Biochemist: The target is a Blue (type 1) copper domain-containing protein from Pseudomonadota.
Target sequence: MNRIIPLVILVLFSTNGFSAASHSQLEHDFGKPGDADKVSRIIKLTQVDNMFLPAEVTVTEGETVRFVVKNGGNHKHEMLISSMAELKKAANMRRMYPDKEHTEAYLLQLEPGEQKELVWQFSTAGTVDFACPLPGHFKKMRGKIIVEKK
Starting minibinder: QELFDDYSGDGSGKSIDELREQMKQAAKWYFEDVIKAGFEKEFKKILNELEKEFERIKSKPSKSKKALKALMQAVFKRWQKLQDRIAKKAQQ

Modelled complex:
């Protein structure tokens, strides 16, 4: 009767120690492109209309991860890892200019049934956002990468 | 794009069948890795719960998009945890 299920609460650490000015190229704490030769982990993500499955994954600080992303839905989807401010900007640009090609570095664009990969390195513990910024998708089609301290 | 918002929870048989097919394809995609790592029993248990929920919704149209979405997320969270255990096992 006194069975206590240990609720492992993922403690989300936001590192506030980084100076935005000193990391203008790396000021985003969402990570950066990784070296394919240093991949230590593969994480599968699937897309359905309109969500990521899973929408939350956990990685370790310092890991280089290969995300293998498959669009299992019937509509085009995207995946972009960035700051929430940049994700909102990307979503606004798509809404305002839906016919313009969008060429964010490291943007994945997936037609139904396609599978693509993204190699990403996480060096800062905290929470990293990703989303599909397509019109009508952005509000509900988001995810989080929890970067745990080593 | 209200049609996309209604796809996963409008209670229509066609909408539910399309979502169910998308979930089945996602499950097949995960199946091989989980089986090779020795977690077939856990995978099948979770898959059976998901399939039972789709059958329940199909026979009695769903009124709650939230419950179905929560179940789908819970299923893939469990599978992601299995992947994490596989990764730890590979590192010894």
């Amino acid at each position: 009767m006194n069975r206590i299920i240990p609720l492992v609460i993922l403690v989300l650490f936001s590192t506030n120690g980084f100076s935005a000015a000193s990391h203008s190229q790396l000021e985003h704490d969402f990570g950066k492109p990784g070296d394919a030769d240093k991949v230590s982990r593969i994480i599968k993500l699937t897309q359905v209309d309109n969500m990521f499955l899973p929408a939350e994954v956990t990685v370790t600080e310092g890991e280089t991860v290969r995300f293998v992303v498959k669009n299992g839905g019937n509509h085009k989807h995207e995946m972009l890892i960035s700051s929430m401010a940049e994700l909102k900007k990307a979503a606004n640009m798509r809404r305002m200019y839906p016919d313009k090609e969008h060429t964010e570095a490291y943007l994945l664009q997936l037609e139904p049934g396609e599978q693509k990969e993204l190699v990403w390195q996480f060096s800062t513990a905290g929470t990293v956002d990703f989303a599909c910024p397509l019109p009508g998708h952005f509000k509900k089609m988001r995810g989080k990468i929890i970067v745990e301290k080593k | 794009q209200e049609l996309f918002d209604d796809y996963s929870g409008d209670g229509s048989g066609k909408s539910i069948d399309e979502l169910r097919e998308q979930m089945k394809q996602a499950a097949k995609w995960y199946f091989e890795d989980v089986i090779k790592a020795g977690f077939e029993k856990e995978f099948k248990k979770i898959l059976n719960e998901l399939e039972k929920e789709f059958e329940r919704i199909k026979s009695k149209p769903s009124k709650s998009k939230k419950a179905l979405k929560a179940l789908m997320q819970a299923v893939f969270k469990r599978w992601q945890k299995l992947q994490d255990r596989i990764a730890k096992k590979a590192q010894q």
Every structure and binding effect discussed here is computed; nothing has been measured. The first candidate carries two swaps, M23R in helix 1 and K77Q in helix 3. How does it compare with the starting design, our first parent?

Structural biologist: It is predicted to weaken binding, so the parent stays. M23 rests against the target's L53, one nonpolar side chain on another. R23 leaves L53, lies against V48 and hydrogen-bonds to the backbone of D49. Q77 gains a hydrogen bond to the backbone of E56, where K77 only comes near E56 and P54. A likely reason is that a charged side chain replaces a nonpolar one beside L53, though K77Q may contribute.

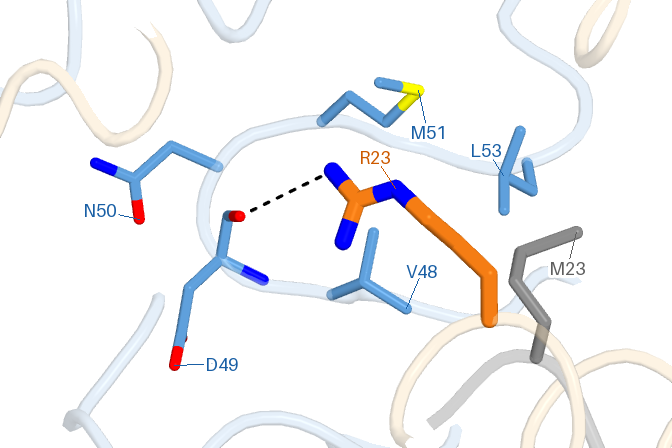
Close-up of M23R, with the old side chain gray, the new one orange and the target's V48, D49, N50, M51 and L53 blue. Only one of the repeated predictions is pictured each time, with dashes for its possible hydrogen bonds; only those that persist from model to model count as bonds in the text.

Biochemist: Next, F4N and Y7Q in the N-terminal loop, with E18M in helix 1. What do they do?

Structural biologist: Predicted binding is essentially unchanged, and the parent stays. Neither loop residue has a lasting contact with the target before or after its swap. Position 18 only grazes the target's N74, as E or as M. With so little contact at stake, a flat result is unsurprising.

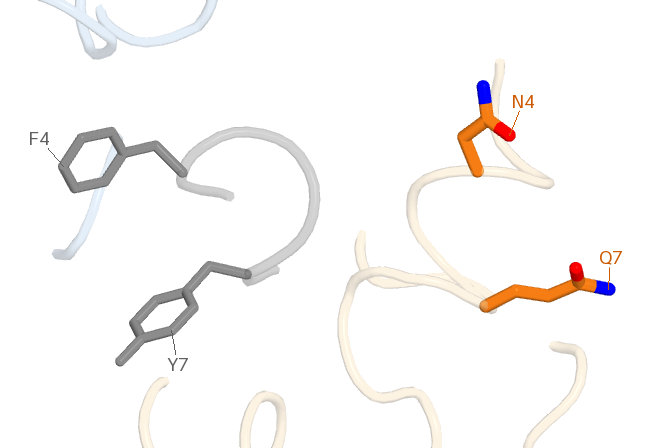
Close-up of F4N and Y7Q, with the old binder laid onto the new pose and no target residue near enough to draw.

Biochemist: Another candidate combines Y7F in the loop, Q22K in helix 1 and M72D in helix 3. What happens?

Structural biologist: It is predicted to weaken binding greatly, and the parent stays. The model cannot place this candidate reliably, so its new contacts can't be read. In the parent, Q22 lies against the target's V48, G72 and G73 and hydrogen-bonds to D49, both side chain and backbone, while M72 covers M51. D72 would put a negative charge against nonpolar M51, a plausible cost, but the three swaps can't be separated.

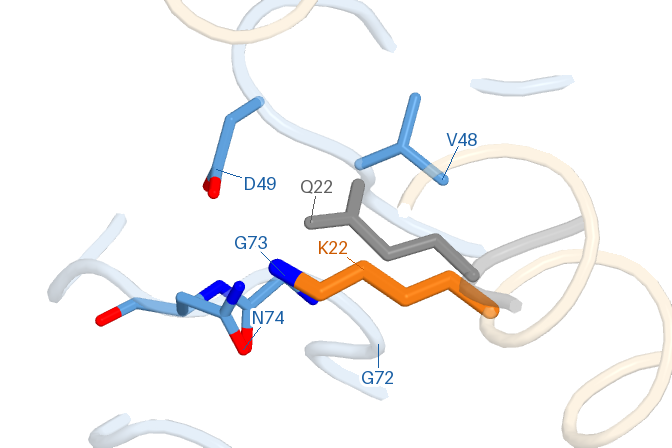
Close-up of Q22K, with the variant laid onto the earlier design's pose and the target's V48, D49, G72, G73 and N74 drawn.

Biochemist: What about Q1M at the N-terminus, S15L in helix 1 and E40L in helix 2?

Structural biologist: No real change in binding is predicted, so the parent stays. None of the three positions holds a steady contact with the target, whichever residue is there. Elsewhere, K69 loses its packing on the target's M51 and Q80 its packing on V57, without a visible penalty.

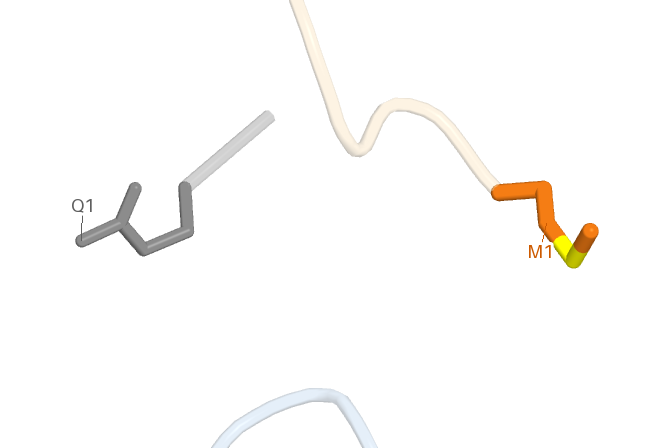
Close-up of Q1M, with the old binder laid onto the new pose and no target residue near enough to draw.

Biochemist: Now D5E in the loop, E18D in helix 1 and F76L in helix 3?

Structural biologist: Predicted binding again holds level, and the parent is kept. D5 forms a salt bridge with the target's K140; E5 only comes near it. F76 covers T46, L53 and P54, while the smaller L76 keeps only P54. The pose shifts and Q22 gains packing on D49, which may offset some of the losses.

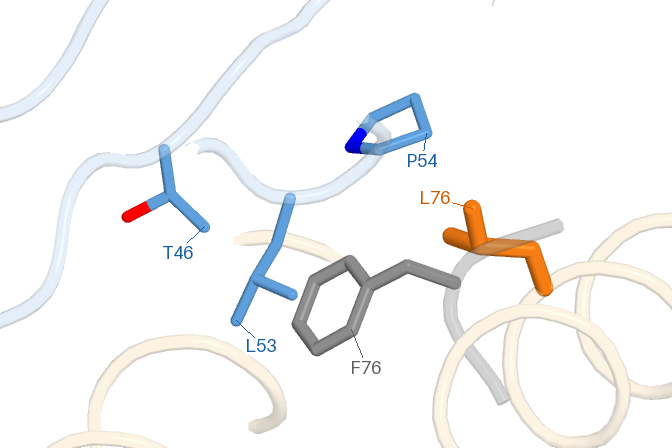
Close-up of F76L, with the target's T46, L53 and P54 drawn.

Biochemist: Y30E in helix 1 comes with P61A in a loop and A87E in helix 3. Where does that lead?

Structural biologist: This candidate is predicted to strengthen binding. It becomes the parent, carrying E30, A61 and E87 forward. Y30 packs on the target's K44 and hydrogen-bonds to its backbone. E30 packs on K44 and L45 and hydrogen-bonds to T46, both side chain and backbone. Neighboring W29 gives up contacts with L45, T46 and Q115. An acid beside positively charged K44 is a plausible help, but positions 61 and 87, which touch nothing on the target, changed too.

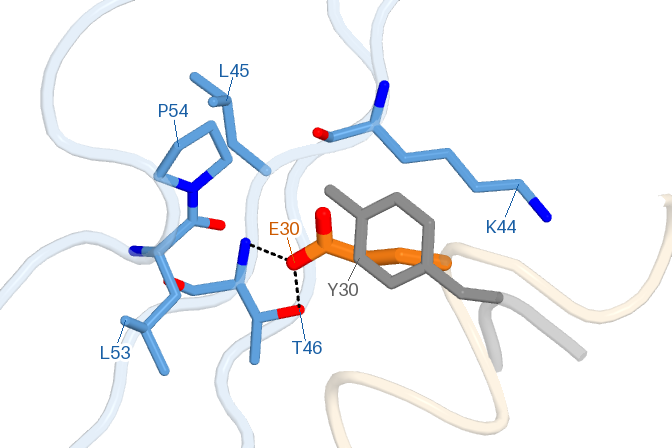
Close-up of Y30E, with the target's K44, L45, T46, L53 and P54 drawn.

Biochemist: On that parent, try E18D and W29F in helix 1 with F76M in helix 3.

Structural biologist: The set is predicted to weaken binding, so the parent stands. W29 packs on the target's K44, V68, K70 and Q115, and its backbone hydrogen-bonds to K44. F29 keeps all of that except V68. M76 trades L53 and P54 for A55, and in the shifted pose Q73 loses its hydrogen bonds to the backbones of F52 and A55. Less aromatic surface at position 29 may matter, but the other changes blur the picture.

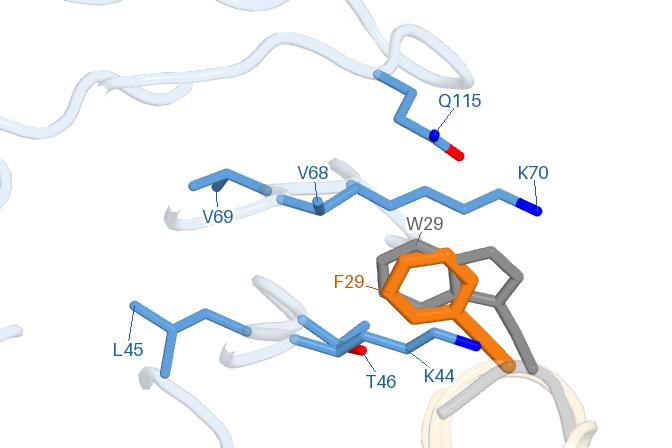
Close-up of W29F, with the target's K44, L45, T46, V68, V69, K70 and Q115 drawn.

Biochemist: And A26D in helix 1 with K69L in helix 3?

Structural biologist: It is predicted to weaken binding greatly, and the parent remains. Yet D26 still packs on the target's T46, as A26 does, and L69 still packs on M51, as K69 does. The pose shifts, costing L19 and Q22 their packing on V48. One inference is that a charge fits poorly where small, nonpolar A26 sat, but the contacts alone don't explain so large a drop.

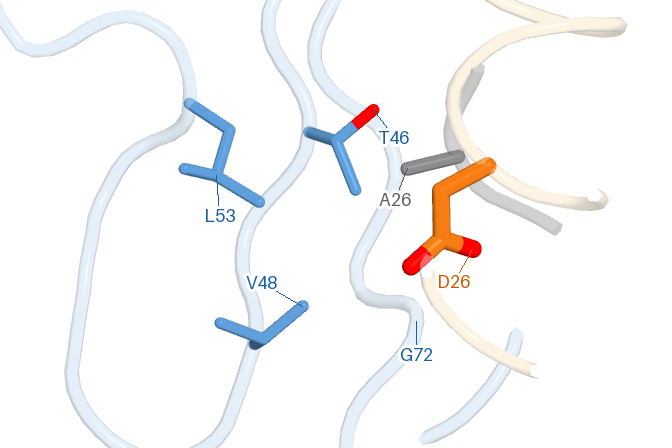
Close-up of A26D, with the target's T46, V48, L53 and G72 drawn.

Biochemist: The next candidate has Y7R in the loop, plus M23Q and E30R in helix 1. What is the result?

Structural biologist: Predicted binding stays about where it was, and so does the parent. Q23 loses M23's packing on the target's L53. R30 still packs on K44 and hydrogen-bonds to T46, and adds hydrogen bonds to the backbones of K44 and L53. Two positive charges near each other should be unfavorable, but D33 gains a salt bridge with K44, which may compensate.

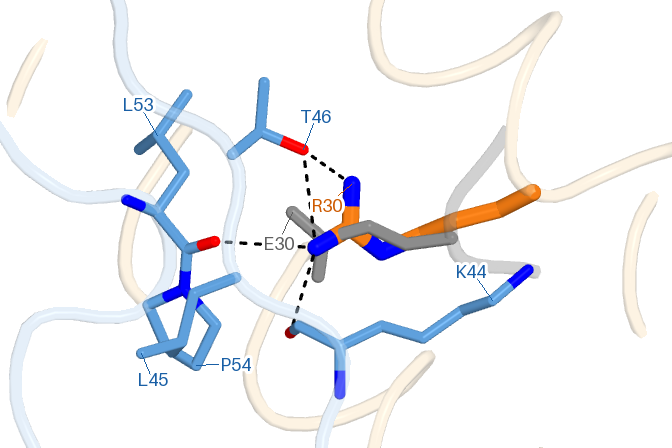
Close-up of E30R, with the target's K44, L45, T46, L53 and P54 drawn.

Biochemist: What about E30Q in helix 1 and Q73N in helix 3?

Structural biologist: This pair is predicted to weaken binding, leaving the parent in place. Q30 makes the same contacts R30 did, so polar reach survives without the charge. Q73 packs on the target's P54 and A55 and hydrogen-bonds to the backbones of F52 and A55; N73 holds none of these. Its shorter side chain is a likely part of the problem, though E30Q can't be excluded.

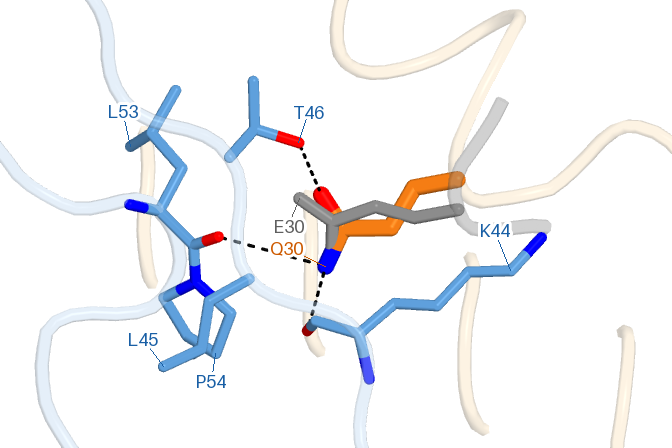
Close-up of E30Q, with the target's K44, L45, T46, L53 and P54 drawn.

Biochemist: Then Q25T in helix 1, with A67K and D84I in helix 3?

Structural biologist: It is predicted to strengthen binding and becomes the parent, so T25, K67 and I84 carry forward. The contacts explain little: positions 25 and 67 touch nothing on the target before or after. D84 has no steady contact in the outgoing parent, and I84 only brushes the target's R41.

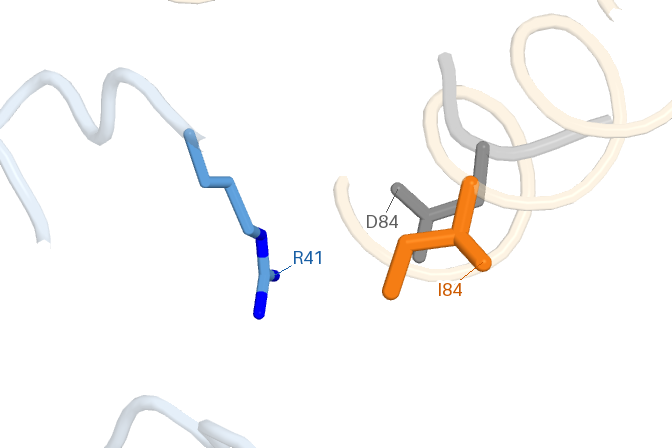
Close-up of D84I, with the target's R41 drawn.

Biochemist: Q1M returns, now paired with I46L in helix 2. What follows?

Structural biologist: The pair is predicted to strengthen binding, so M1 and L46 join the parent. Neither position touches the target, but the pose shifts. Q80 now packs on the target's V57 rather than P54, and I84 settles against R41, while L19 loses M51. The new packing may contribute; how the swaps lead to it is unclear.

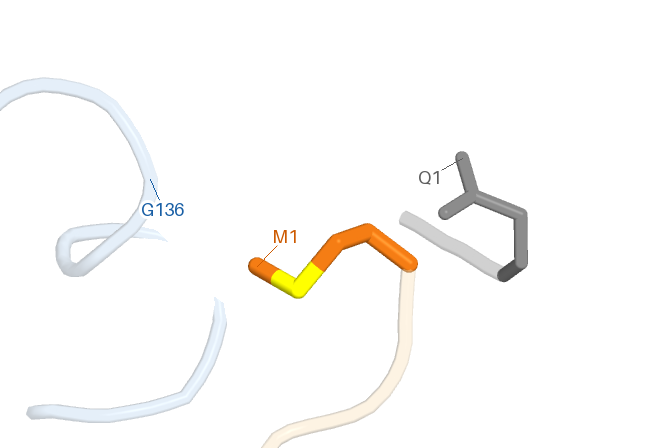
Close-up of Q1M, with the target's G136 drawn.

Biochemist: Now M23W and W29Y in helix 1, with K69M in helix 3?

Structural biologist: The trio is predicted to weaken binding greatly, and the parent stays. W23 covers the target's V48, M51 and L53, more than M23 did. Y29 keeps the backbone hydrogen bond to K44 and gains contact with Q115, but loses V68. M69 still packs on M51. Meanwhile L19 leaves V48, and Q22 leaves G72 and G73. Bulky W23 may crowd its neighbors, but the swaps can't be untangled.

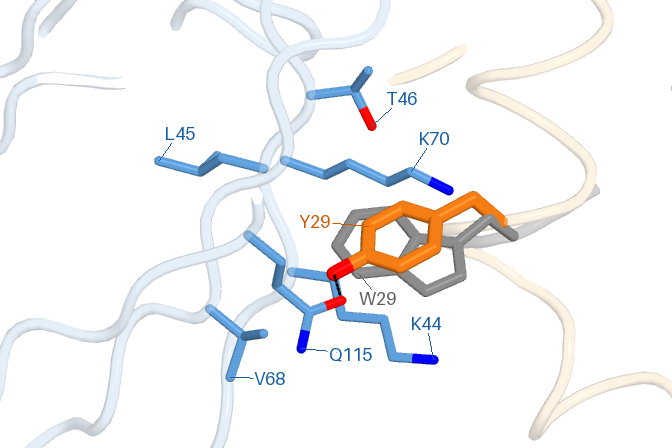
Close-up of W29Y, with the target's K44, L45, T46, V68, K70 and Q115 drawn.

Biochemist: W29F again, this time with K81E in helix 3?

Structural biologist: Binding is predicted to weaken greatly, so the parent holds. F29 keeps W29's contacts with the target's K44, V68 and K70 and even adds Q115, while position 81 touches nothing. M23 does lose L53. The smaller aromatic ring is a reasonable suspect, but the listed contacts don't account for the size of the loss.

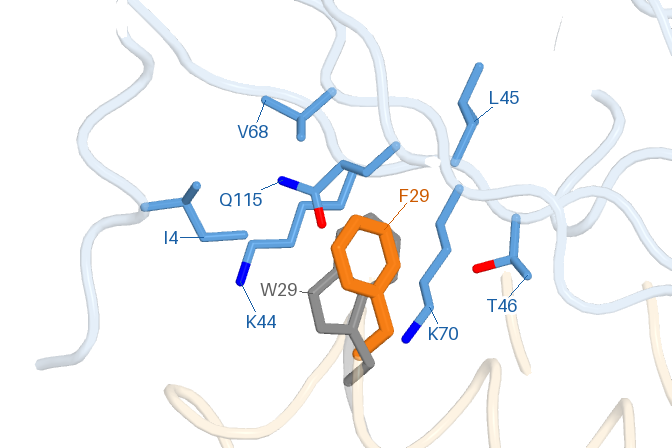
Close-up of W29F, with the target's I4, K44, L45, T46, V68, K70 and Q115 drawn.

Biochemist: And W29F with Q83M in helix 3 instead?

Structural biologist: That too is predicted to weaken binding greatly, and the parent is unchanged. F29 makes the same contacts as in the previous candidate, and position 83 stays clear of the target. Q22 loses G72, Q80 loses V57 and I84 loses R41. With a different partner swap each time, suspicion of F29 grows, though it was never tested alone.

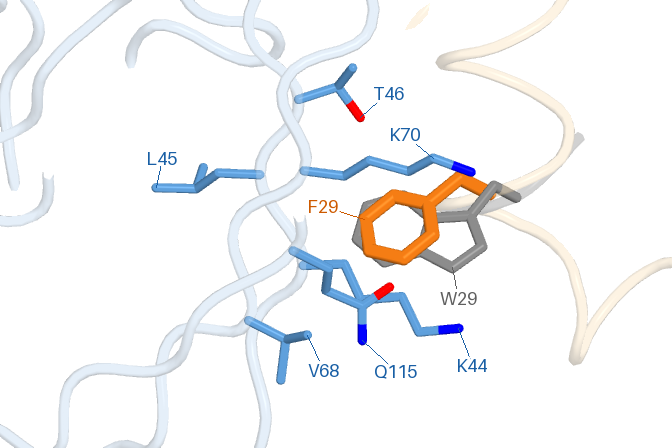
Close-up of W29F, with the target's K44, L45, T46, V68, K70 and Q115 drawn.

Biochemist: Which design finishes best?

Structural biologist: The current parent, with Q1M, Q25T, Y30E, I46L, P61A, A67K, D84I and A87E. It is predicted to bind far more strongly than the starting design.
Final sequence: MELFDDYSGDGSGKSIDELREQMKTAAKWEFEDVIKAGFEKEFKKLLNELEKEFERIKSKASKSKKKLKALMQAVFKRWQKLQIRIEKKAQQ

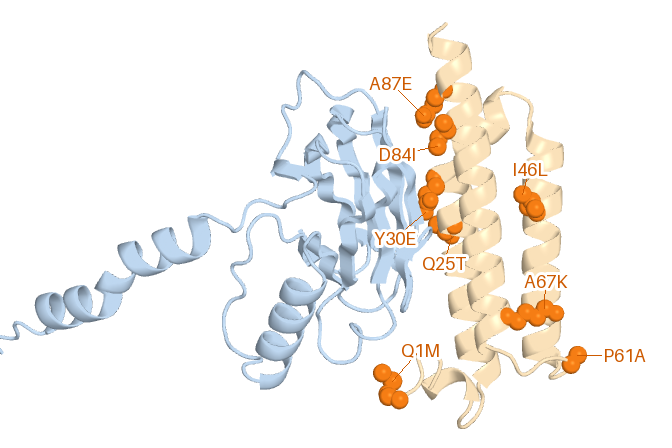
The whole final complex, with the target pale blue, the binder pale orange and the side chains that differ from the start as orange spheres.

Biochemist: So what does this target want from a binder?

Structural biologist: The predictions favor two helices sharing the work. In helix 1, they favor keeping W29 against the target's K44, V68 and K70: every candidate with F or Y there is predicted to be weaker, always alongside other swaps. Position 30 suits a long polar side chain reaching T46. E is in the best design, R roughly holds level and Q appears in a weaker pair, so charge alone doesn't settle it. Q22 serves V48, D49 and the glycines G72 and G73, and small A26 suits T46. Nonpolar M23 suits L53, though Q23 was tolerated in one combination.

In helix 3, M72 covers M51, F76 covers L53 and P54, and Q73 has the length to reach the backbones of F52 and A55. K77 pairs its positive charge with E56, and I84 lies against R41. The predictions advise against a shortened side chain at 73, acids at 26 or 72, and a smaller ring at 29. Each warning comes from combined swaps, so single-swap tests would be the way to firm them up.